Mutating an antibody Fv against a bacterial DUF4326 domain-containing protein

Target sequence: MPERVQLSRKKGWRMPPNTVSVARPTKWGNPFKVGRPGSGLPEHKTQQGAVSAFRRAILNPVGGHGHLLDFDPHEVVALRGKNLACWCLLHEPCHADVLLEIANRPLICEVTRV

Starting Fv, with VH and VL each numbered sequentially: VH: EVQLVESGGGLIQPGGSLRLSCAASGLTFSTYIMSWVRQAPGKGLEWVSVIYRKGVTYYADSVKGRFTISRDNSKNTLYLQMNSLRAEDTAVYYCARIYVGFDSWGQGTLVTVSS VL: DIQMTQSPSSLSASVGDRVTITCQASQDIDNAVNWYQQKPGKAPKLLIYDAEFLQTGVPSRFSGSGSGTDFTFTISSLQPEDIATYYCQQYGITPSTFGQGTRLEIK

Every structure and binding outcome described here comes from computation rather than from experiment.

1. Problem: What happens when the starting design takes VH Y99D together with VL N31L/F53L? Solution: The modelled interface deteriorates, and the starting design remains the current lead. In it, VH Tyr99 rests against target His67 and hydrogen-bonds to it through the backbone, VL Asn31 bonds to target Arg56, and VL Phe53 lies on target Pro42. The variant cannot be placed reliably on the target. Losing two aromatic rings and a polar partner may be responsible, but the three mutations cannot be judged separately.

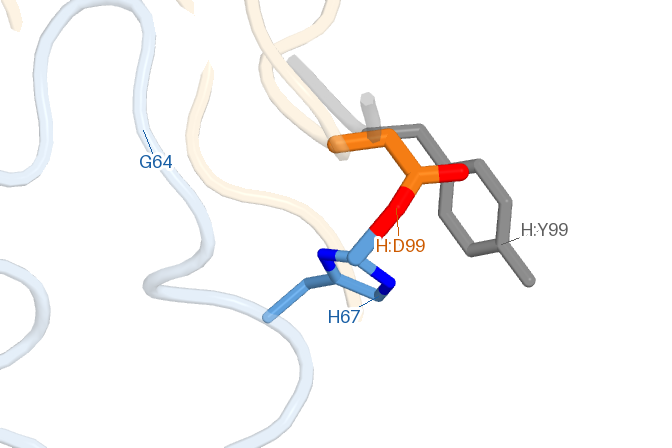
VH Y99D, with the old side chain in gray, the new one in orange, and target Gly64 and His67 in blue. Throughout, dashed lines are the polar contacts of just the one model drawn; the text goes by what most predictions agree on, which may be fewer bonds.

2. Problem: How does VH R53L, in CDR-H2, fare on its own? Solution: The predicted effect is strongly negative. VH Arg53 forms a salt bridge with target Asp72 and hydrogen-bonds to the target backbone at Leu69 and Phe71. A leucine side chain can do neither, which probably explains why no dependable binding mode emerges.

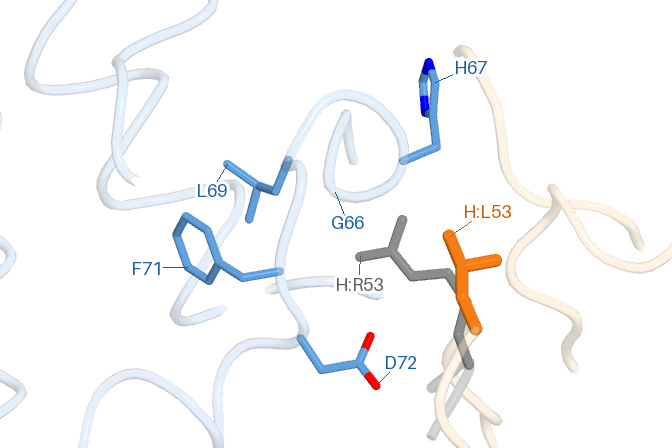
VH R53L beside target Leu69, Phe71 and Asp72.

3. Problem: What follows from mutating both CDR3 loops, with VH I98R and VL Y91M? Solution: The modelled interface deteriorates sharply. In the current lead, VH Ile98 covers target Val62 and Gly63, while VL Tyr91 lies along target Gly63 and Gly64. A charge may be unwelcome on this uncharged stretch, and methionine lacks a flat face for the glycines, but the variant's position is too uncertain to check either idea.

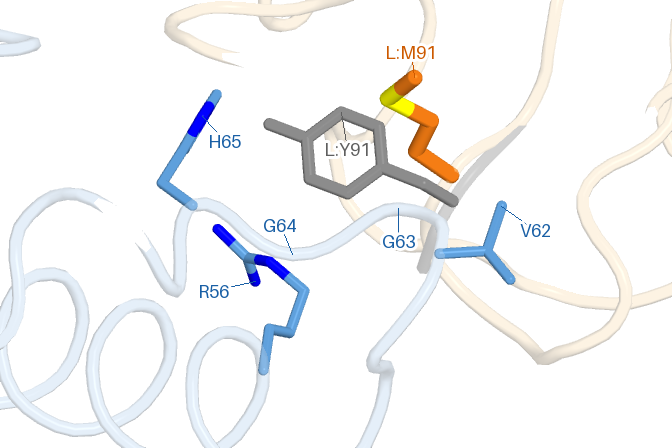
VL Y91M near the target stretch from Val62 to His65.

4. Problem: What does a larger aromatic ring do in VH Y52W? Solution: The modelled interface improves, and this variant becomes the current lead. VH Trp52 keeps the tyrosine's contacts with target Pro61, Asp72 and Pro73, reaches target Gly66, and adds a hydrogen bond to the Pro61 backbone. The indole offers both a broader surface and an NH donor, which apparently outweigh a lost contact between VH Ile98 and target Gly63.

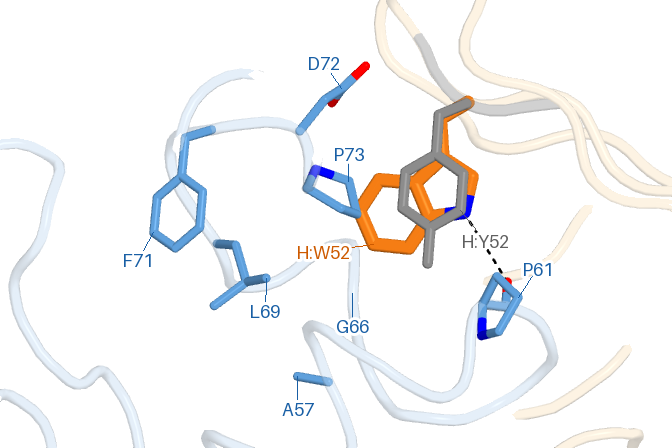
VH Y52W among target Pro61, Gly66, Asp72 and Pro73.

5. Problem: What if VH W52Y is paired with VL I93N? Solution: The predicted effect is negative. Returning to tyrosine gives up the bond to target Pro61 and the contact with target Gly66, while VL residue 93 only grazes target Asn60 in either form. Given variant 4, the missing tryptophan is the likely cause.

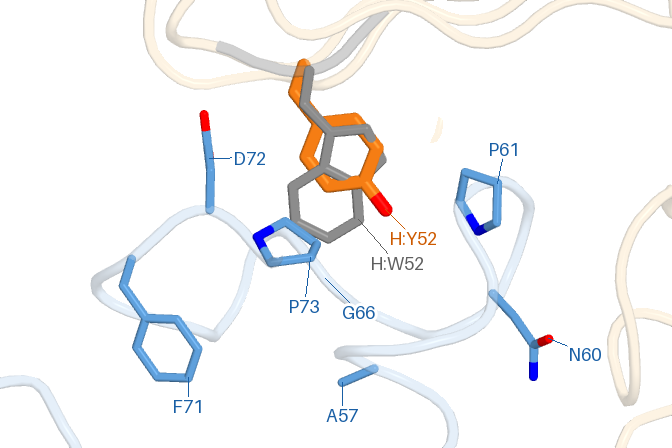
VH W52Y with target Pro61, Gly66 and Pro73.

6. Problem: How does the current lead respond to two new tryptophans, VH R53W and VL S96W? Solution: Its modelled interface deteriorates severely, leaving no trustworthy arrangement of the complex. Tryptophan cannot reproduce the salt bridge from VH Arg53 to target Asp72, and the second ring replaces a small serine touching target Val62. Variant 2 suggests that losing the arginine could be enough, so the share of VL S96W is unknown.

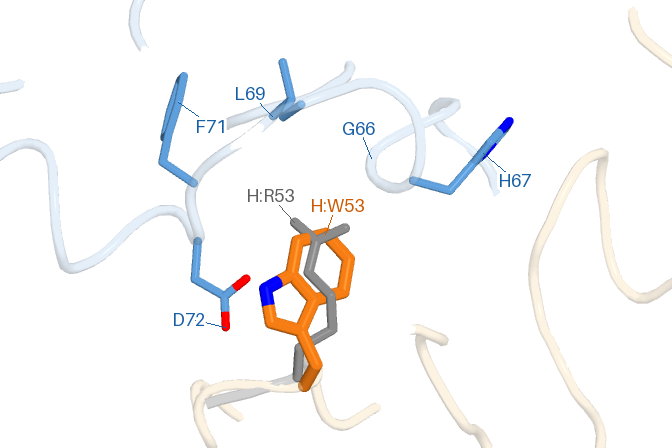
VH R53W laid onto the earlier design's pose, near target Leu69, Phe71 and Asp72.

7. Problem: What comes of VH I33T/V56Y/V100L, one mutation in each VH CDR? Solution: A large negative effect is predicted. In the current lead, VH Ile33, Val56 and Val100 touch target Gly66, His74 and His65, respectively. The first becomes smaller and more polar while the others grow, which might disturb the fit. Without a reliable model of this complex, the contacts cannot say which matters.

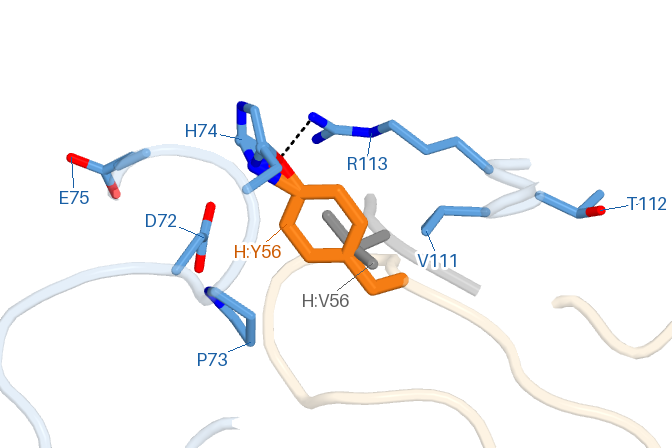
VH V56Y near target Asp72, Pro73, His74 and Glu75.

8. Problem: Where does VH V50W with VL D50E/G92N take the design? Solution: The modelled interface deteriorates greatly, and the Fv's placement becomes uncertain. Beforehand, VH Val50 sits against target Pro61 and Val62, VL Asp50 hydrogen-bonds to target His65, and the VL Gly92 backbone bonds to target Asn60. All three replacements are larger, so crowding is plausible, though no single mutation can be blamed.

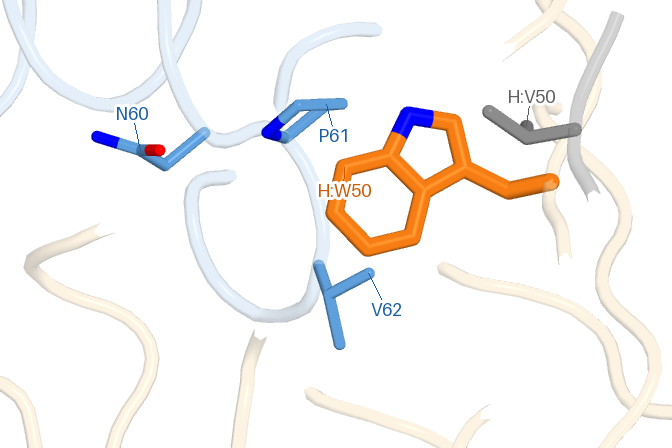
VH V50W beside target Asn60, Pro61 and Val62.

9. Problem: What is the effect of VL D50L alone, in CDR-L2? Solution: It is predicted to be strongly negative. VL Asp50 both touches target His65 and hydrogen-bonds to it. Leucine has a similar branched shape but no acceptor, and the variant finds no convincing position on the target. This site seems to need polar chemistry as well as shape.

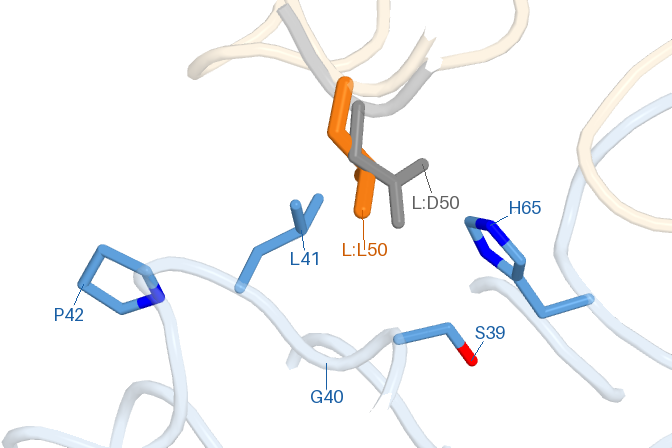
VL D50L with target Gly40, Pro42 and His65.

10. Problem: What results when one side chain grows and another disappears, in VH Y58W/V100G? Solution: The predicted effect is positive, and both mutations enter the current lead. VH Trp58 extends the tyrosine's contact with target Pro61 to Pro73. VH Gly100 trades valine's contact with target His65 for a backbone-to-backbone bond with target Gly64. VH Gly101 and VL Asn34 gain bonds to the target Gly63 backbone, although VH Tyr99 loses its bond to target His67. Wider proline coverage, a closer approach of CDR-H3, or both may account for the gain.

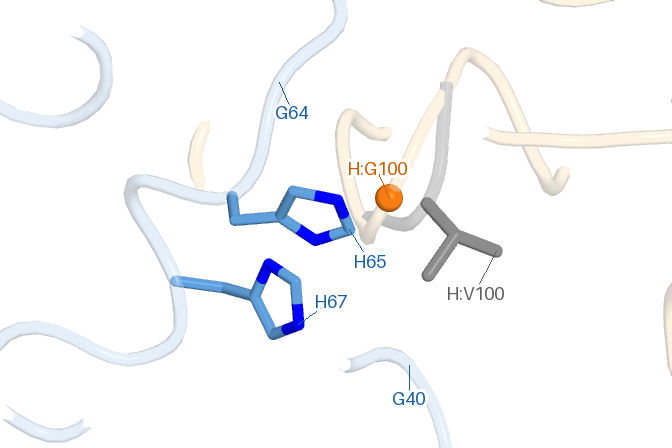
VH V100G near target Gly64, His65 and His67.

11. Problem: How do VH W58F and VL D30N compare with the current lead? Solution: The predicted effect is about neutral, and the pair is not kept. VH Phe58 holds target Pro61 but loses Pro73, and VL Asn30 merely brushes target Arg56, where aspartate makes a salt bridge. VH Lys54 also comes near the like charge of target Lys27. These changes look unfavorable, so the contacts do not explain the level result.

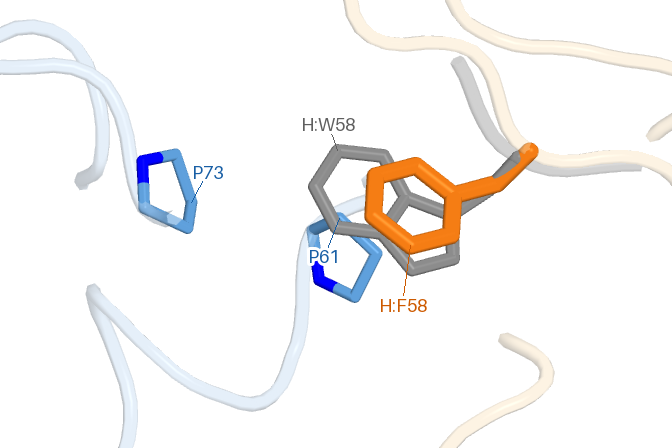
VH W58F with target Pro61 and Pro73.

12. Problem: What does a long, charged side chain do in CDR-L3, with VL S96K? Solution: The modelled interface fares about the same, so serine stays. VL Ser96 touches target Val62, whereas lysine has no consistent target partner. Elsewhere, VH Phe102 gains target Gly63, VL Tyr91 gains target His65, and VL Phe53 loses target Pro42. The gains and losses may simply cancel.

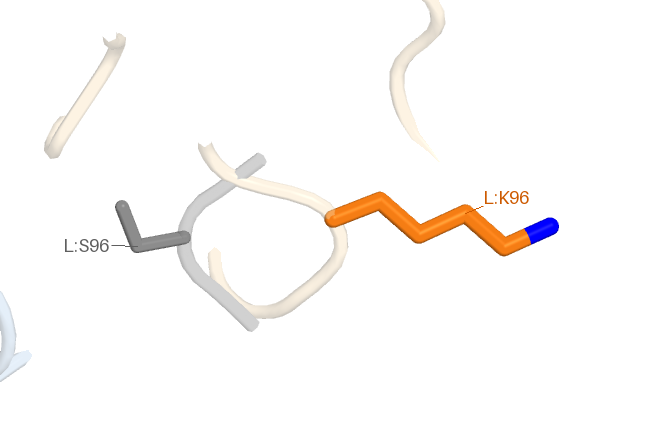
VL S96K, with the old binder laid onto the new pose and no target residue close enough to draw.

13. Problem: What happens when an acid becomes its amide, in VL D50N? Solution: The modelled interface deteriorates. VL Asp50 contacts target Pro42 and hydrogen-bonds to target His65, but asparagine only skims target Pro42 and Arg56. The bond from VH Gly101 to target Gly63 also disappears. Together with variant 9, this suggests that the histidine prefers a carboxylate, and that polarity alone is insufficient.

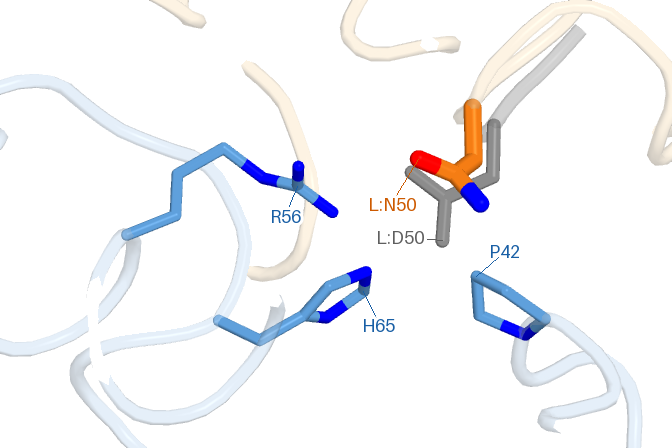
VL D50N among target Pro42, Arg56 and His65.

14. Problem: What do two smaller CDR-H2 side chains, VH V56S/W58F, bring? Solution: The modelled interface improves, making this the current lead. VH Val56 simply leans on target His74, whereas serine hydrogen-bonds to both His74 and Asp72 of the target. The VH Gly55 backbone also bonds to that aspartate, and VH Phe58 retains both target prolines. In exchange, VH Arg53 loses its salt bridge and its bond to target Phe71, and VH Gly101 its bond to target Gly63. The serine's polar network is a plausible explanation, but that mutation is not tested alone.

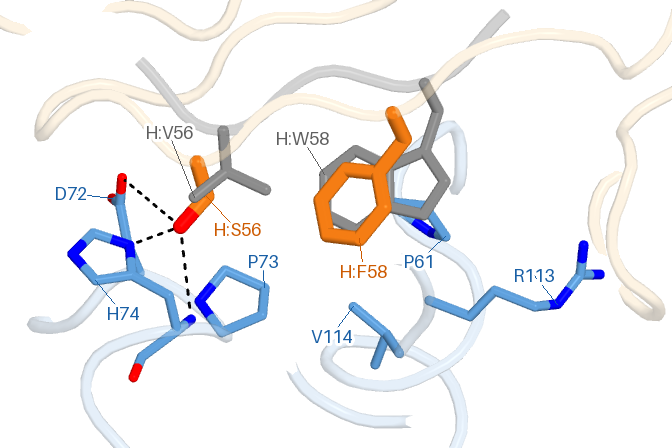
VH V56S/W58F with target Pro61, Asp72, Pro73 and His74.

15. Problem: What if two aromatic residues turn aliphatic, in VH W52L/F102V? Solution: The predicted effect is negative, and large. VH Leu52 still touches target Pro61, Asp72 and Pro73, but lacks tryptophan's hydrogen bond and its reach to target Gly66 and Leu69. VH Val102 loses phenylalanine's hold on target Val62, and VH Arg53 and Ser56 each shed a bond. New contacts, including some with target Thr112 and Arg113, evidently do not compensate. Either ring, or both, could matter.

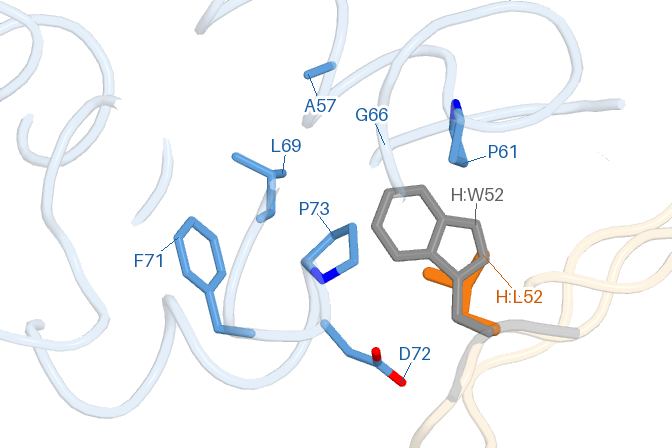
VH W52L among target Pro61, Gly66, Leu69 and Pro73.

16. Problem: How does VH Y99R/G100S perform alongside VL Y91N? Solution: A positive effect is predicted, and all three mutations join the current lead. VH Arg99 lies against target His67, as tyrosine does, and VH Ile33 and Arg53 now touch it too. VH Ser100 bonds to target His65, replacing glycine's bond to target Gly64. VL Asn91 stays on target Gly63 and adds a bond from its backbone to target Asn60. Together these appear to outweigh the losses, which include the salt bridge between VL Asp30 and target Arg56.

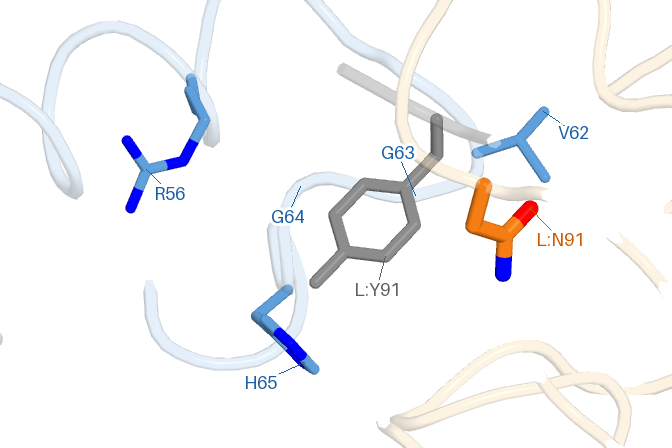
VL Y91N near target Arg56, Gly63 and Gly64.

17. Problem: What does exchanging one basic residue for another do in VH R99K? Solution: The modelled interface is essentially unchanged, and arginine is retained. Both side chains rest against target His67, so this contact does not seem to depend on arginine's guanidinium group.

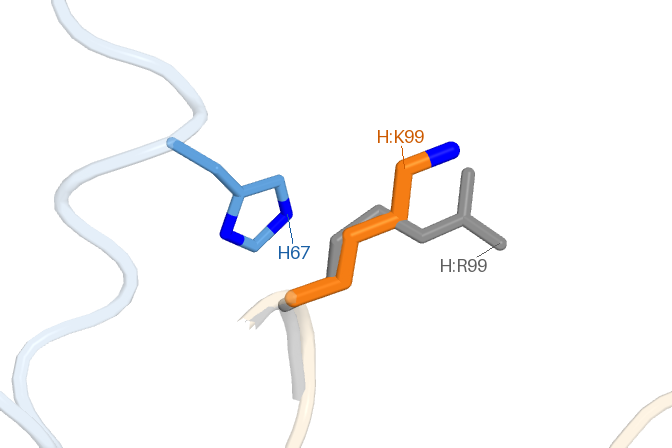
VH R99K beside target His67.

The best design overall is variant 16, whose modelled interface is greatly improved over the start and is predicted with confidence. It carries VH Y52W/V56S/Y58F/Y99R/V100S and VL Y91N.

Final sequence: VH: EVQLVESGGGLIQPGGSLRLSCAASGLTFSTYIMSWVRQAPGKGLEWVSVIWRKGSTFYADSVKGRFTISRDNSKNTLYLQMNSLRAEDTAVYYCARIRSGFDSWGQGTLVTVSS VL: DIQMTQSPSSLSASVGDRVTITCQASQDIDNAVNWYQQKPGKAPKLLIYDAEFLQTGVPSRFSGSGSGTDFTFTISSLQPEDIATYYCQQNGITPSTFGQGTRLEIK

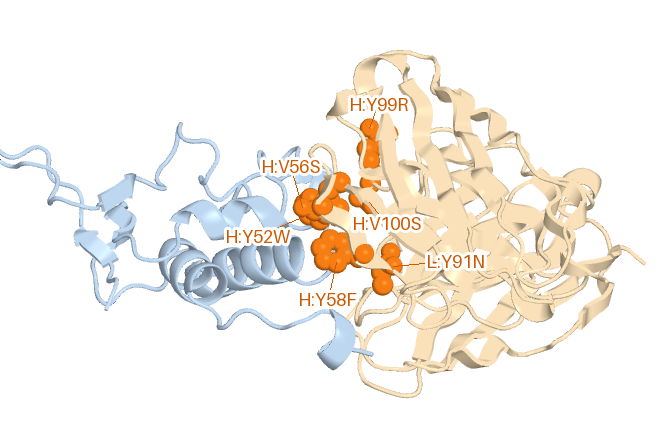
The final complex, with the target in pale blue, the binder in pale orange and the side chains that differ from the start as orange spheres.

The predictions favor a binder that follows the target from Asn60 to Glu75, with CDR-H2 carrying much of the interface. Tryptophan at VH 52, the only gain shown by a single mutation, covers target Pro61 and Pro73 and bonds to the Pro61 backbone. An aromatic ring at VH 58 shares those prolines. Arginine at VH 53 supplies hydrogen bonds to the target backbone, VH Lys54 pairs with target Glu75, and a small hydroxyl side chain at VH 56 appears to suit target Asp72 and His74.

Around target Val62, the favored designs keep a hydrophobic wall of VH Trp47, Val50, Ile98 and Phe102. They meet target His65 with VL Asp50 and, in the best design, VH Ser100, while VL Asn91, Gly92 and Thr94 hydrogen-bond to target Asn60. At VH 99, arginine and lysine serve about equally against target His67.

The clearest mutations to avoid are leucine at VH 53 and leucine or asparagine at VL 50. With less certainty, because the mutations come in combinations, the predictions also disfavor bulk at VH 50, charge at VH 98, and aliphatic replacements for the rings at VH 52 and 102.